# Side-chain swaps in a minibinder against a Larkinella DUF4249 family protein

Our target was a DUF4249 family protein from Larkinella.

Target sequence: MKLKKYFILVFISLLGGCADRSFWVDDVSEKQTFIVKKSSPIPMIDPLVKVYVKGYLDGKALVYIPNGPGIIDDFYTIKLNKGYIKKGLSRAFTYQQFSIVYQPITAKSGHLEIDVDAP

Starting minibinder: SNEMAEVTKIAAKVYKHNTPEVAKEARKQLKKILPEEDISELMTIVQFLAEDDGNYTEDEALMAIGKTIAEIFDEGEEAAKKIAKELKKLVNQ

Structure prediction before any mutation:
């Protein structure tokens, strides 16, 4: 799979067990999309999705779960400012499969880890 | 294109005057030009940059907005630079 102008990156680990809840943003200057599947195939009544972001950025960026096709909703968005980052959000989200998008705004360098708990 | 120029003008207004009233009117105008996902992305980025906390320059903010608009219209870096220059002119009027 190759990244294009609108980068989409799918991380599936078949060898060590496909449970990668951690995503590294290798190039914080580029938009990246991570696909997440919930651990349980059974619909949940009140499923909490938790997203944690830590690292460092030299500018602004967003980490969000699109609410509908490509829609950015403040309720599902973590705003990232310049400096050291330790932020998260916890929201009920019923989709069995969803995207987490890292969107740089002015960030050009740094390192980020995105940890997801989607039971 | 004429649509890209109009989106640039609307973005400049939101950046300069980020109030609920201006944002609501901007979204109404953008609905005539862009699909909802592009409106969502543009407005989120512009409004976040308009909250400026002094950690980046106006030129950096306007270039980021210019890149966003260029991307929406499937344009490249040269268009982004041209849009950023137009934004600077509009914002500083």
């Amino acid at each position: 799979m190759k990244l294009k102008k609108y980068f989409i990156l799918v991380f599936i680990s078949l060898l060590g067990g496909c449970a990668d809840r951690s995503f590294w943003v290798d190039d914080v200057s580029e938009k990246q999309t991570f696909i997440v599947k919930k651990s349980s195939p059974i619909p949940m009544i009140d499923p909490l999705v938790k997203v944690y972001v830590k690292g460092y950025l030299d500018g602004k960026a967003l980490v969000y779960i699109p609410n509908g096709p490509g829609i950015i909703d403040d309720f599902y968005t973590i705003k990232l400012n310049k400096g050291y980052i330790k932020k998260g959000l916890s929201r009920a989200f019923t989709y069995q499969q969803f995207s987490i998008v890292y969107q740089p705004i002015t960030a050009k360098s740094g390192h980020l880890e995105i940890d997801v708990d989607a039971p | 294109s004429n649509e890209m120029a109009e989106v640039t003008k609307i973005a400049a207004k939101v950046y300069k005057h980020n109030t609920p009233e201006v944002a609501k009117e901007a979204r109404k105008q953008l609905k005539k030009i862009l699909p909802e996902e592009d409106i969502s992305e543009l407005m989120t980025i512009v409004q976040f940059l308009a909250e400026d906390d002094g950690n980046y320059t106006e030129d950096e903010a306007l270039m980021a907005i210019g890149k966003t608009i260029a991307e929406i219209f499937d344009e490249g870096e040269e268009a982004a630079k041209k849009i950023a220059k137009e934004l600077k002119k509009l914002v500083n009027q």

All the structures and binding outcomes that follow were computed, and none was measured.

## 1. E36K

We began with E36K, in the binder's third helix, and it tied with the starting design in silico. Glu36 had rested against the target's loop residue Ile71, and lysine did the same. Both side chains have a nonpolar stem, which may matter more here than the charge at the tip. The swap was not kept.

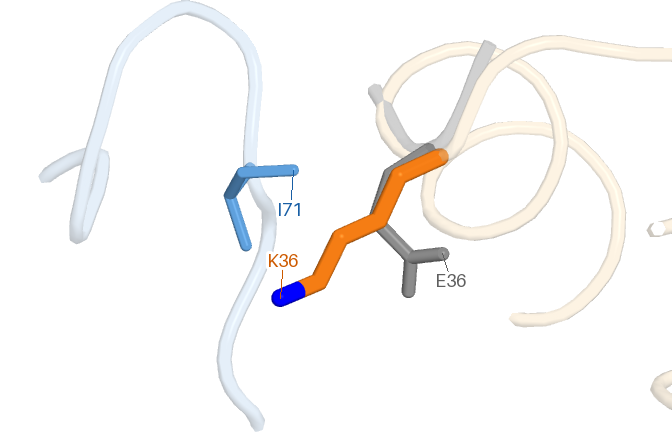
E36K beside the target's Ile71, with the old side chain in gray, the new one in orange and target residues in blue. In every panel, a dashed line is a polar contact in that particular model; only those that persist from model to model count as bonds in the text.

## 2. L49D

Further along that helix came L49D, which underperformed the starting design in silico. Leu49 had leaned on the target's Ile105; with aspartate, the binder could not be placed reliably. A short, charged side chain probably made a poor partner for that hydrophobic surface, and leucine stayed.

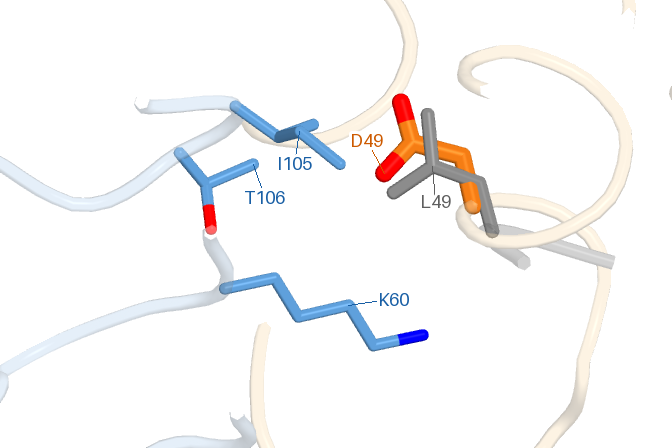
L49D with the target's Lys60, Ile105 and Thr106.

## 3. D53W/D74A

The paired loop swaps D53W/D74A underperformed in silico and were dropped. The binder's Asp53 had formed a salt bridge with the target's Lys60, while the binder's Asp74 had no consistent partner on the target. The variant's placement was uncertain. Trading a salt bridge for a bulky ring is a plausible cause, but we cannot separate the two swaps.

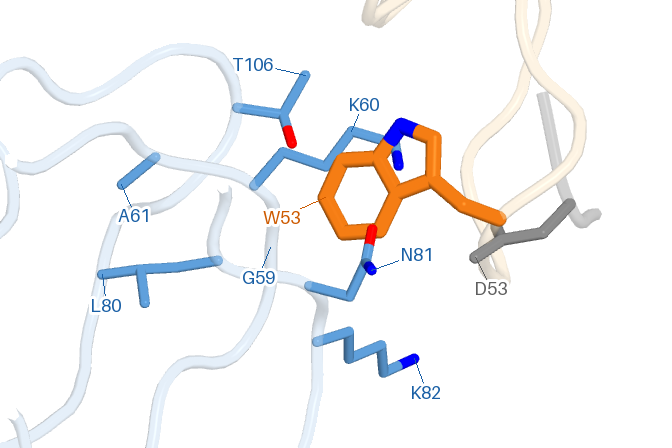
D53W, overlaid on the earlier design's pose, near target residues including Lys60, Asn81 and Lys82.

## 4. A5E

With A5E, in the first helix, the computed outcome was essentially unchanged. Neither alanine nor glutamate engaged the target, so the added charge presumably had little to act on. We stayed with the starting design.

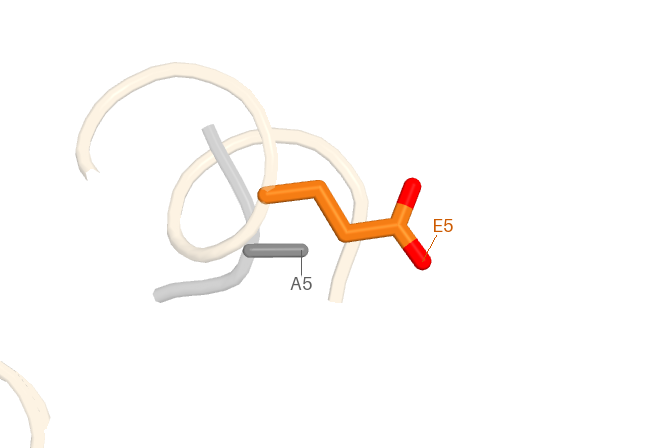
A5E, with no target residue near enough to be drawn.

## 5. I45E

Back in the third helix, I45E underperformed in silico. Ile45 had shared the target's Ile105 with Leu49, and the glutamate variant yielded no dependable complex. As in step 2, a carboxylate seemed ill suited to this nonpolar patch. Isoleucine was retained.

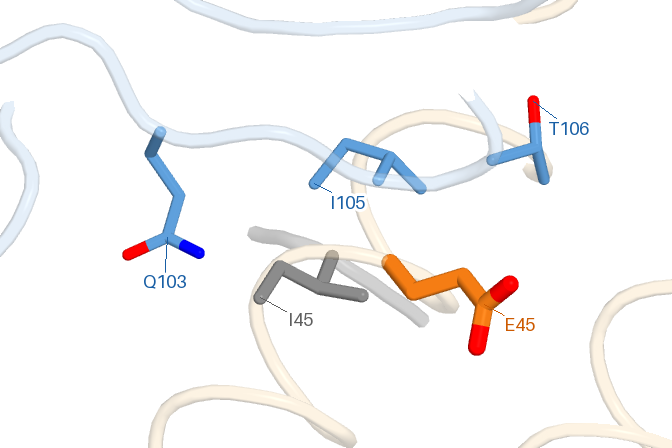
I45E with the target's Gln103, Ile105 and Thr106.

## 6. E60V

In the fourth helix, E60V outperformed the starting design in silico. The binder's Glu60 had only grazed the target's Thr106, whereas valine settled against it. A compact nonpolar side chain can sit well beside threonine's methyl group, which may have helped in this setting. This variant became the best design so far.

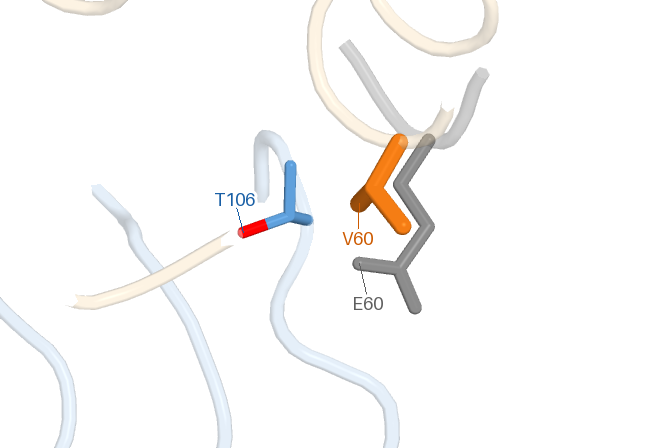
E60V beside the target's Thr106.

## 7. F48M/E51Q

F48M/E51Q underperformed the best design so far by a wide margin in silico. The binder's Phe48 had reached across the target's Lys60, Leu62, Lys79, Leu80, Asn81 and Ile105, and Glu51, in the following loop, had made a salt bridge with Lys79.

No trustworthy pose emerged for the variant. Methionine lacks the broad aromatic face and glutamine lacks the charge, so either loss could have been responsible. Both swaps were discarded.

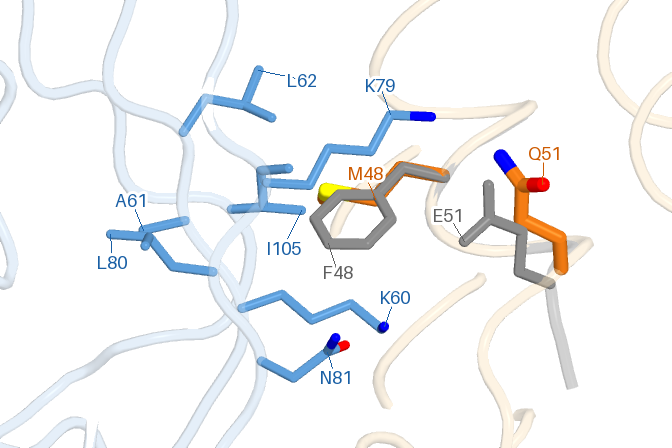
F48M/E51Q, overlaid on the earlier design's pose, with target residues including Lys60, Leu62, Lys79 and Ile105.

## 8. E41K/T44M

Next came E41K/T44M, in the third helix, and the pair outperformed the best design so far in silico. Thr44 had touched the target's Leu62 and Ile72. Methionine kept those and extended to the target's Asp74 and Thr77. Lys41 lay against Ile72, as glutamate had, but brought a positive charge near the target's Lys31.

Methionine's longer reach is an appealing explanation, though neither swap was tried alone. Both were carried forward.

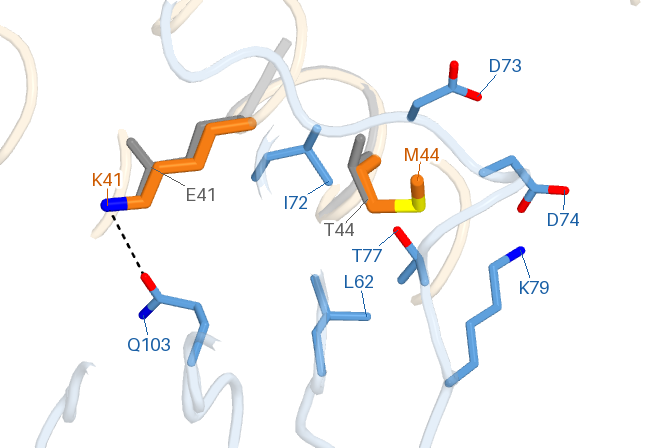
E41K/T44M with target residues including Leu62, Ile72, Asp74 and Thr77.

## 9. V60I

V60I performed on a par with the best design so far in silico. Isoleucine met the target's Thr106 just as valine had, and its extra carbon found no new partner. Valine remained.

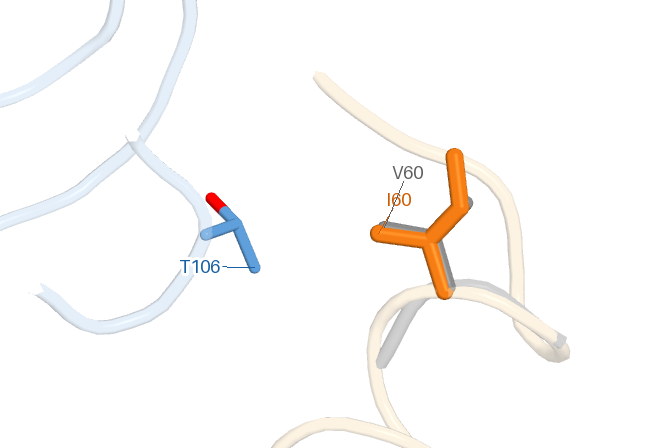
V60I beside the target's Thr106.

## 10. I45L

For I45L, the result in silico was severe underperformance. Leucine still contacted the target's Ile105, and the binder's Lys41 no longer sat near the target's Lys31, so the contacts do not explain the drop. With glutamate also having lost here, we might infer that the site needs isoleucine's particular branched shape as well as its hydrophobicity. We kept Ile45.

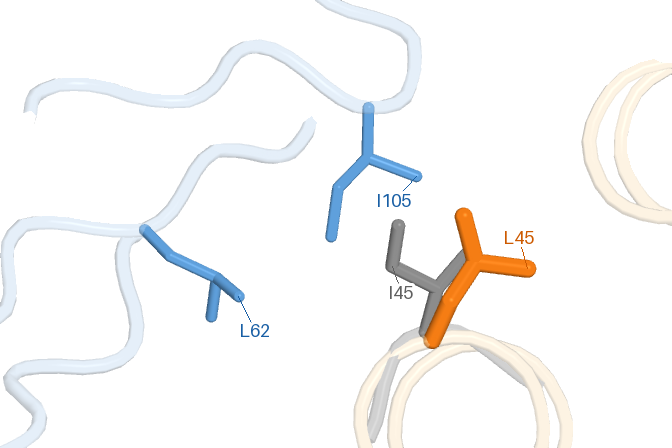
I45L with the target's Leu62 and Ile105.

## 11. S40Q

S40Q, also in the third helix, heavily underperformed the best design so far in silico. Ser40 had both touched the target's Ile72 and hydrogen-bonded to its backbone. Glutamine kept the touch but lost the bond, and the binder's Glu36 came away from the target's Ile71.

A backbone partner demands the right distance, and glutamine was probably too long to fit against this loop. Serine stayed.

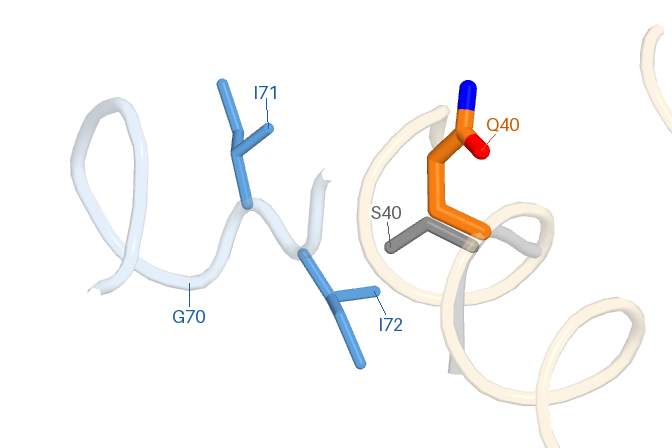
S40Q with the target's Gly70, Ile71 and Ile72.

## 12. E36I

E36I made no real difference in silico and was set aside. Isoleucine rested against the target's Ile71, like glutamate and lysine before it. Acidic, basic and hydrophobic side chains had now fared alike, suggesting that this contact was undemanding.

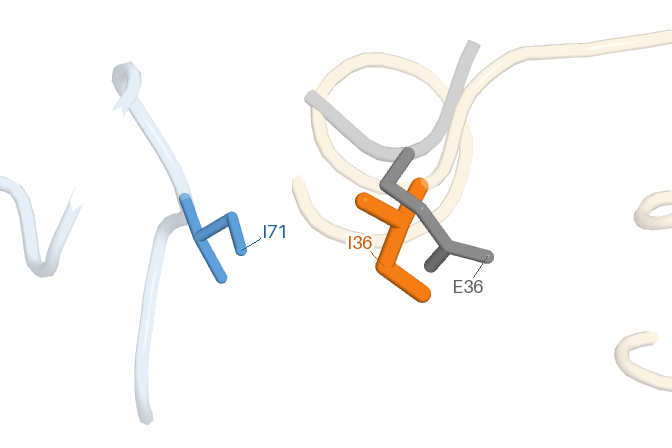
E36I beside the target's Ile71.

## 13. K41E/E51L

The combination K41E/E51L underperformed in silico, and neither swap was kept. Restoring the binder's Glu41 preserved the contact with the target's Ile72 and removed the positive charge near Lys31. Leu51, however, gave up the salt bridge to the target's Lys79 and found no lasting contact in return.

Both variants that lacked Glu51 had lost ground, which hints that the bridge mattered, although each carried another swap.

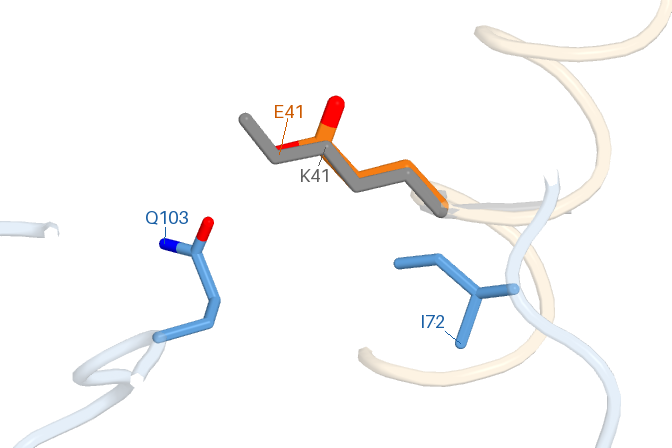
K41E with the target's Ile72 and Gln103.

## 14. M44F

In silico, M44F underperformed the best design so far. Phenylalanine kept methionine's contacts with the target's Leu62, Ile72, Asp74 and Thr77, and added Lys79. But the neighbors changed: the binder's Ser40 shifted its packing from Ile72 to Ile71, and Phe48 lost Leu80.

The rigid ring may have disturbed a fit that flexible methionine could accommodate. Methionine was retained.

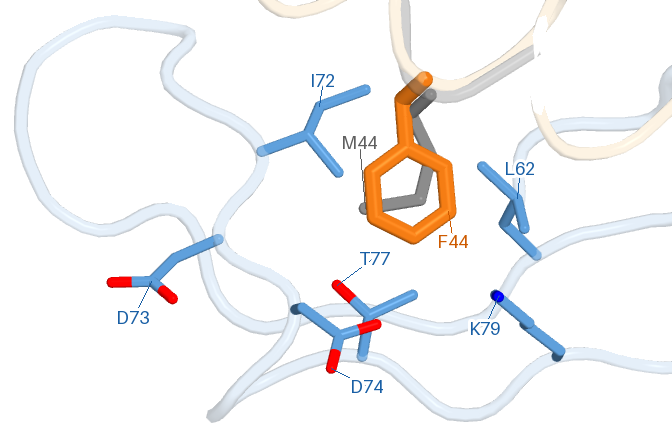
M44F with target residues including Leu62, Ile72, Asp74, Thr77 and Lys79.

## 15. N55S

N55S, in the loop after the third helix, outperformed the best design so far in silico and took its place. By this stage Asn55 had no stable contact with the target, whereas serine nestled against the target's Lys82. The binder's Phe48 and Glu51 also gained backbone hydrogen bonds with the target's Lys60, and Asp53 now lay against that lysine.

The smaller side chain may have let the whole loop sit more closely.

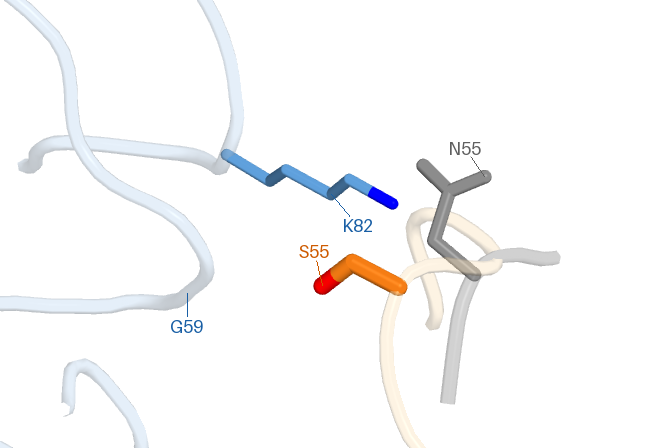
N55S with the target's Gly59 and Lys82.

## 16. V22T/V60E

V22T/V60E came out level with the best design so far in silico and was not adopted. Position 22, in the binder's second helix, stayed clear of the target with either residue. The binder's Glu60 again only brushed the target's Thr106, where valine had sat snugly.

That tempers step 6. Valine's advantage may have faded as the interface changed, or V22T may have offset its loss; the contacts do not tell us which.

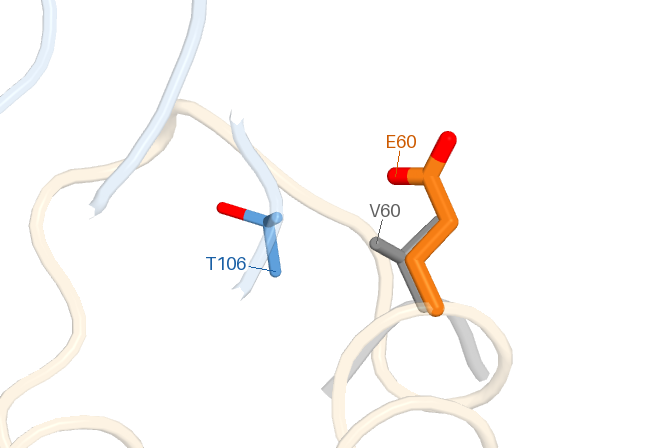
V60E beside the target's Thr106.

## The resulting design

The best design overall came from step 15 and carried E41K/T44M/N55S/E60V. It far outperformed the starting design in silico, and its interface was predicted with confidence.

Final minibinder: SNEMAEVTKIAAKVYKHNTPEVAKEARKQLKKILPEEDISKLMMIVQFLAEDDGSYTEDVALMAIGKTIAEIFDEGEEAAKKIAKELKKLVNQ

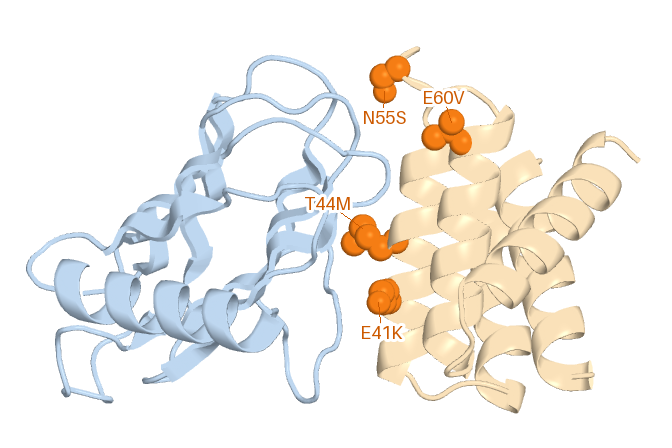
The final complex, with the target in pale blue, the binder in pale orange and side chains that differ from the start as orange spheres.

## What this target wants

The predictions favored a largely hydrophobic face on the binder's third helix. Ile45, Phe48 and Leu49 gathered around the target's Ile105, joined by Ala64 from the fourth helix, and Phe48 made the broadest contact. Flexible Met44, which arrived with Lys41, spanned the target's Leu62, Ile72, Asp74 and Thr77.

Polar contacts flanked that face. On one side, the predictions favored small Ser40, hydrogen-bonded to the backbone of the target's Ile72. On the other, they favored small Ser55 against the target's Lys82, and designs that kept the binder's acidic Glu51 and Asp53. In the final model, Glu51 paired with the target's Lys79, Asp53 hydrogen-bonded to Asn81, and the binder's Tyr56 hydrogen-bonded to Lys60. The evidence on Phe48, Glu51 and Asp53 came only from paired swaps.

Binder position 36 was tolerant, and position 60 accepted valine or isoleucine, with an advantage over glutamate that appeared to depend on context. The predictions argued against acidic residues at binder positions 45 and 49, a long side chain like glutamine at 40, an aromatic ring at 44, and even the seemingly mild change to leucine at 45.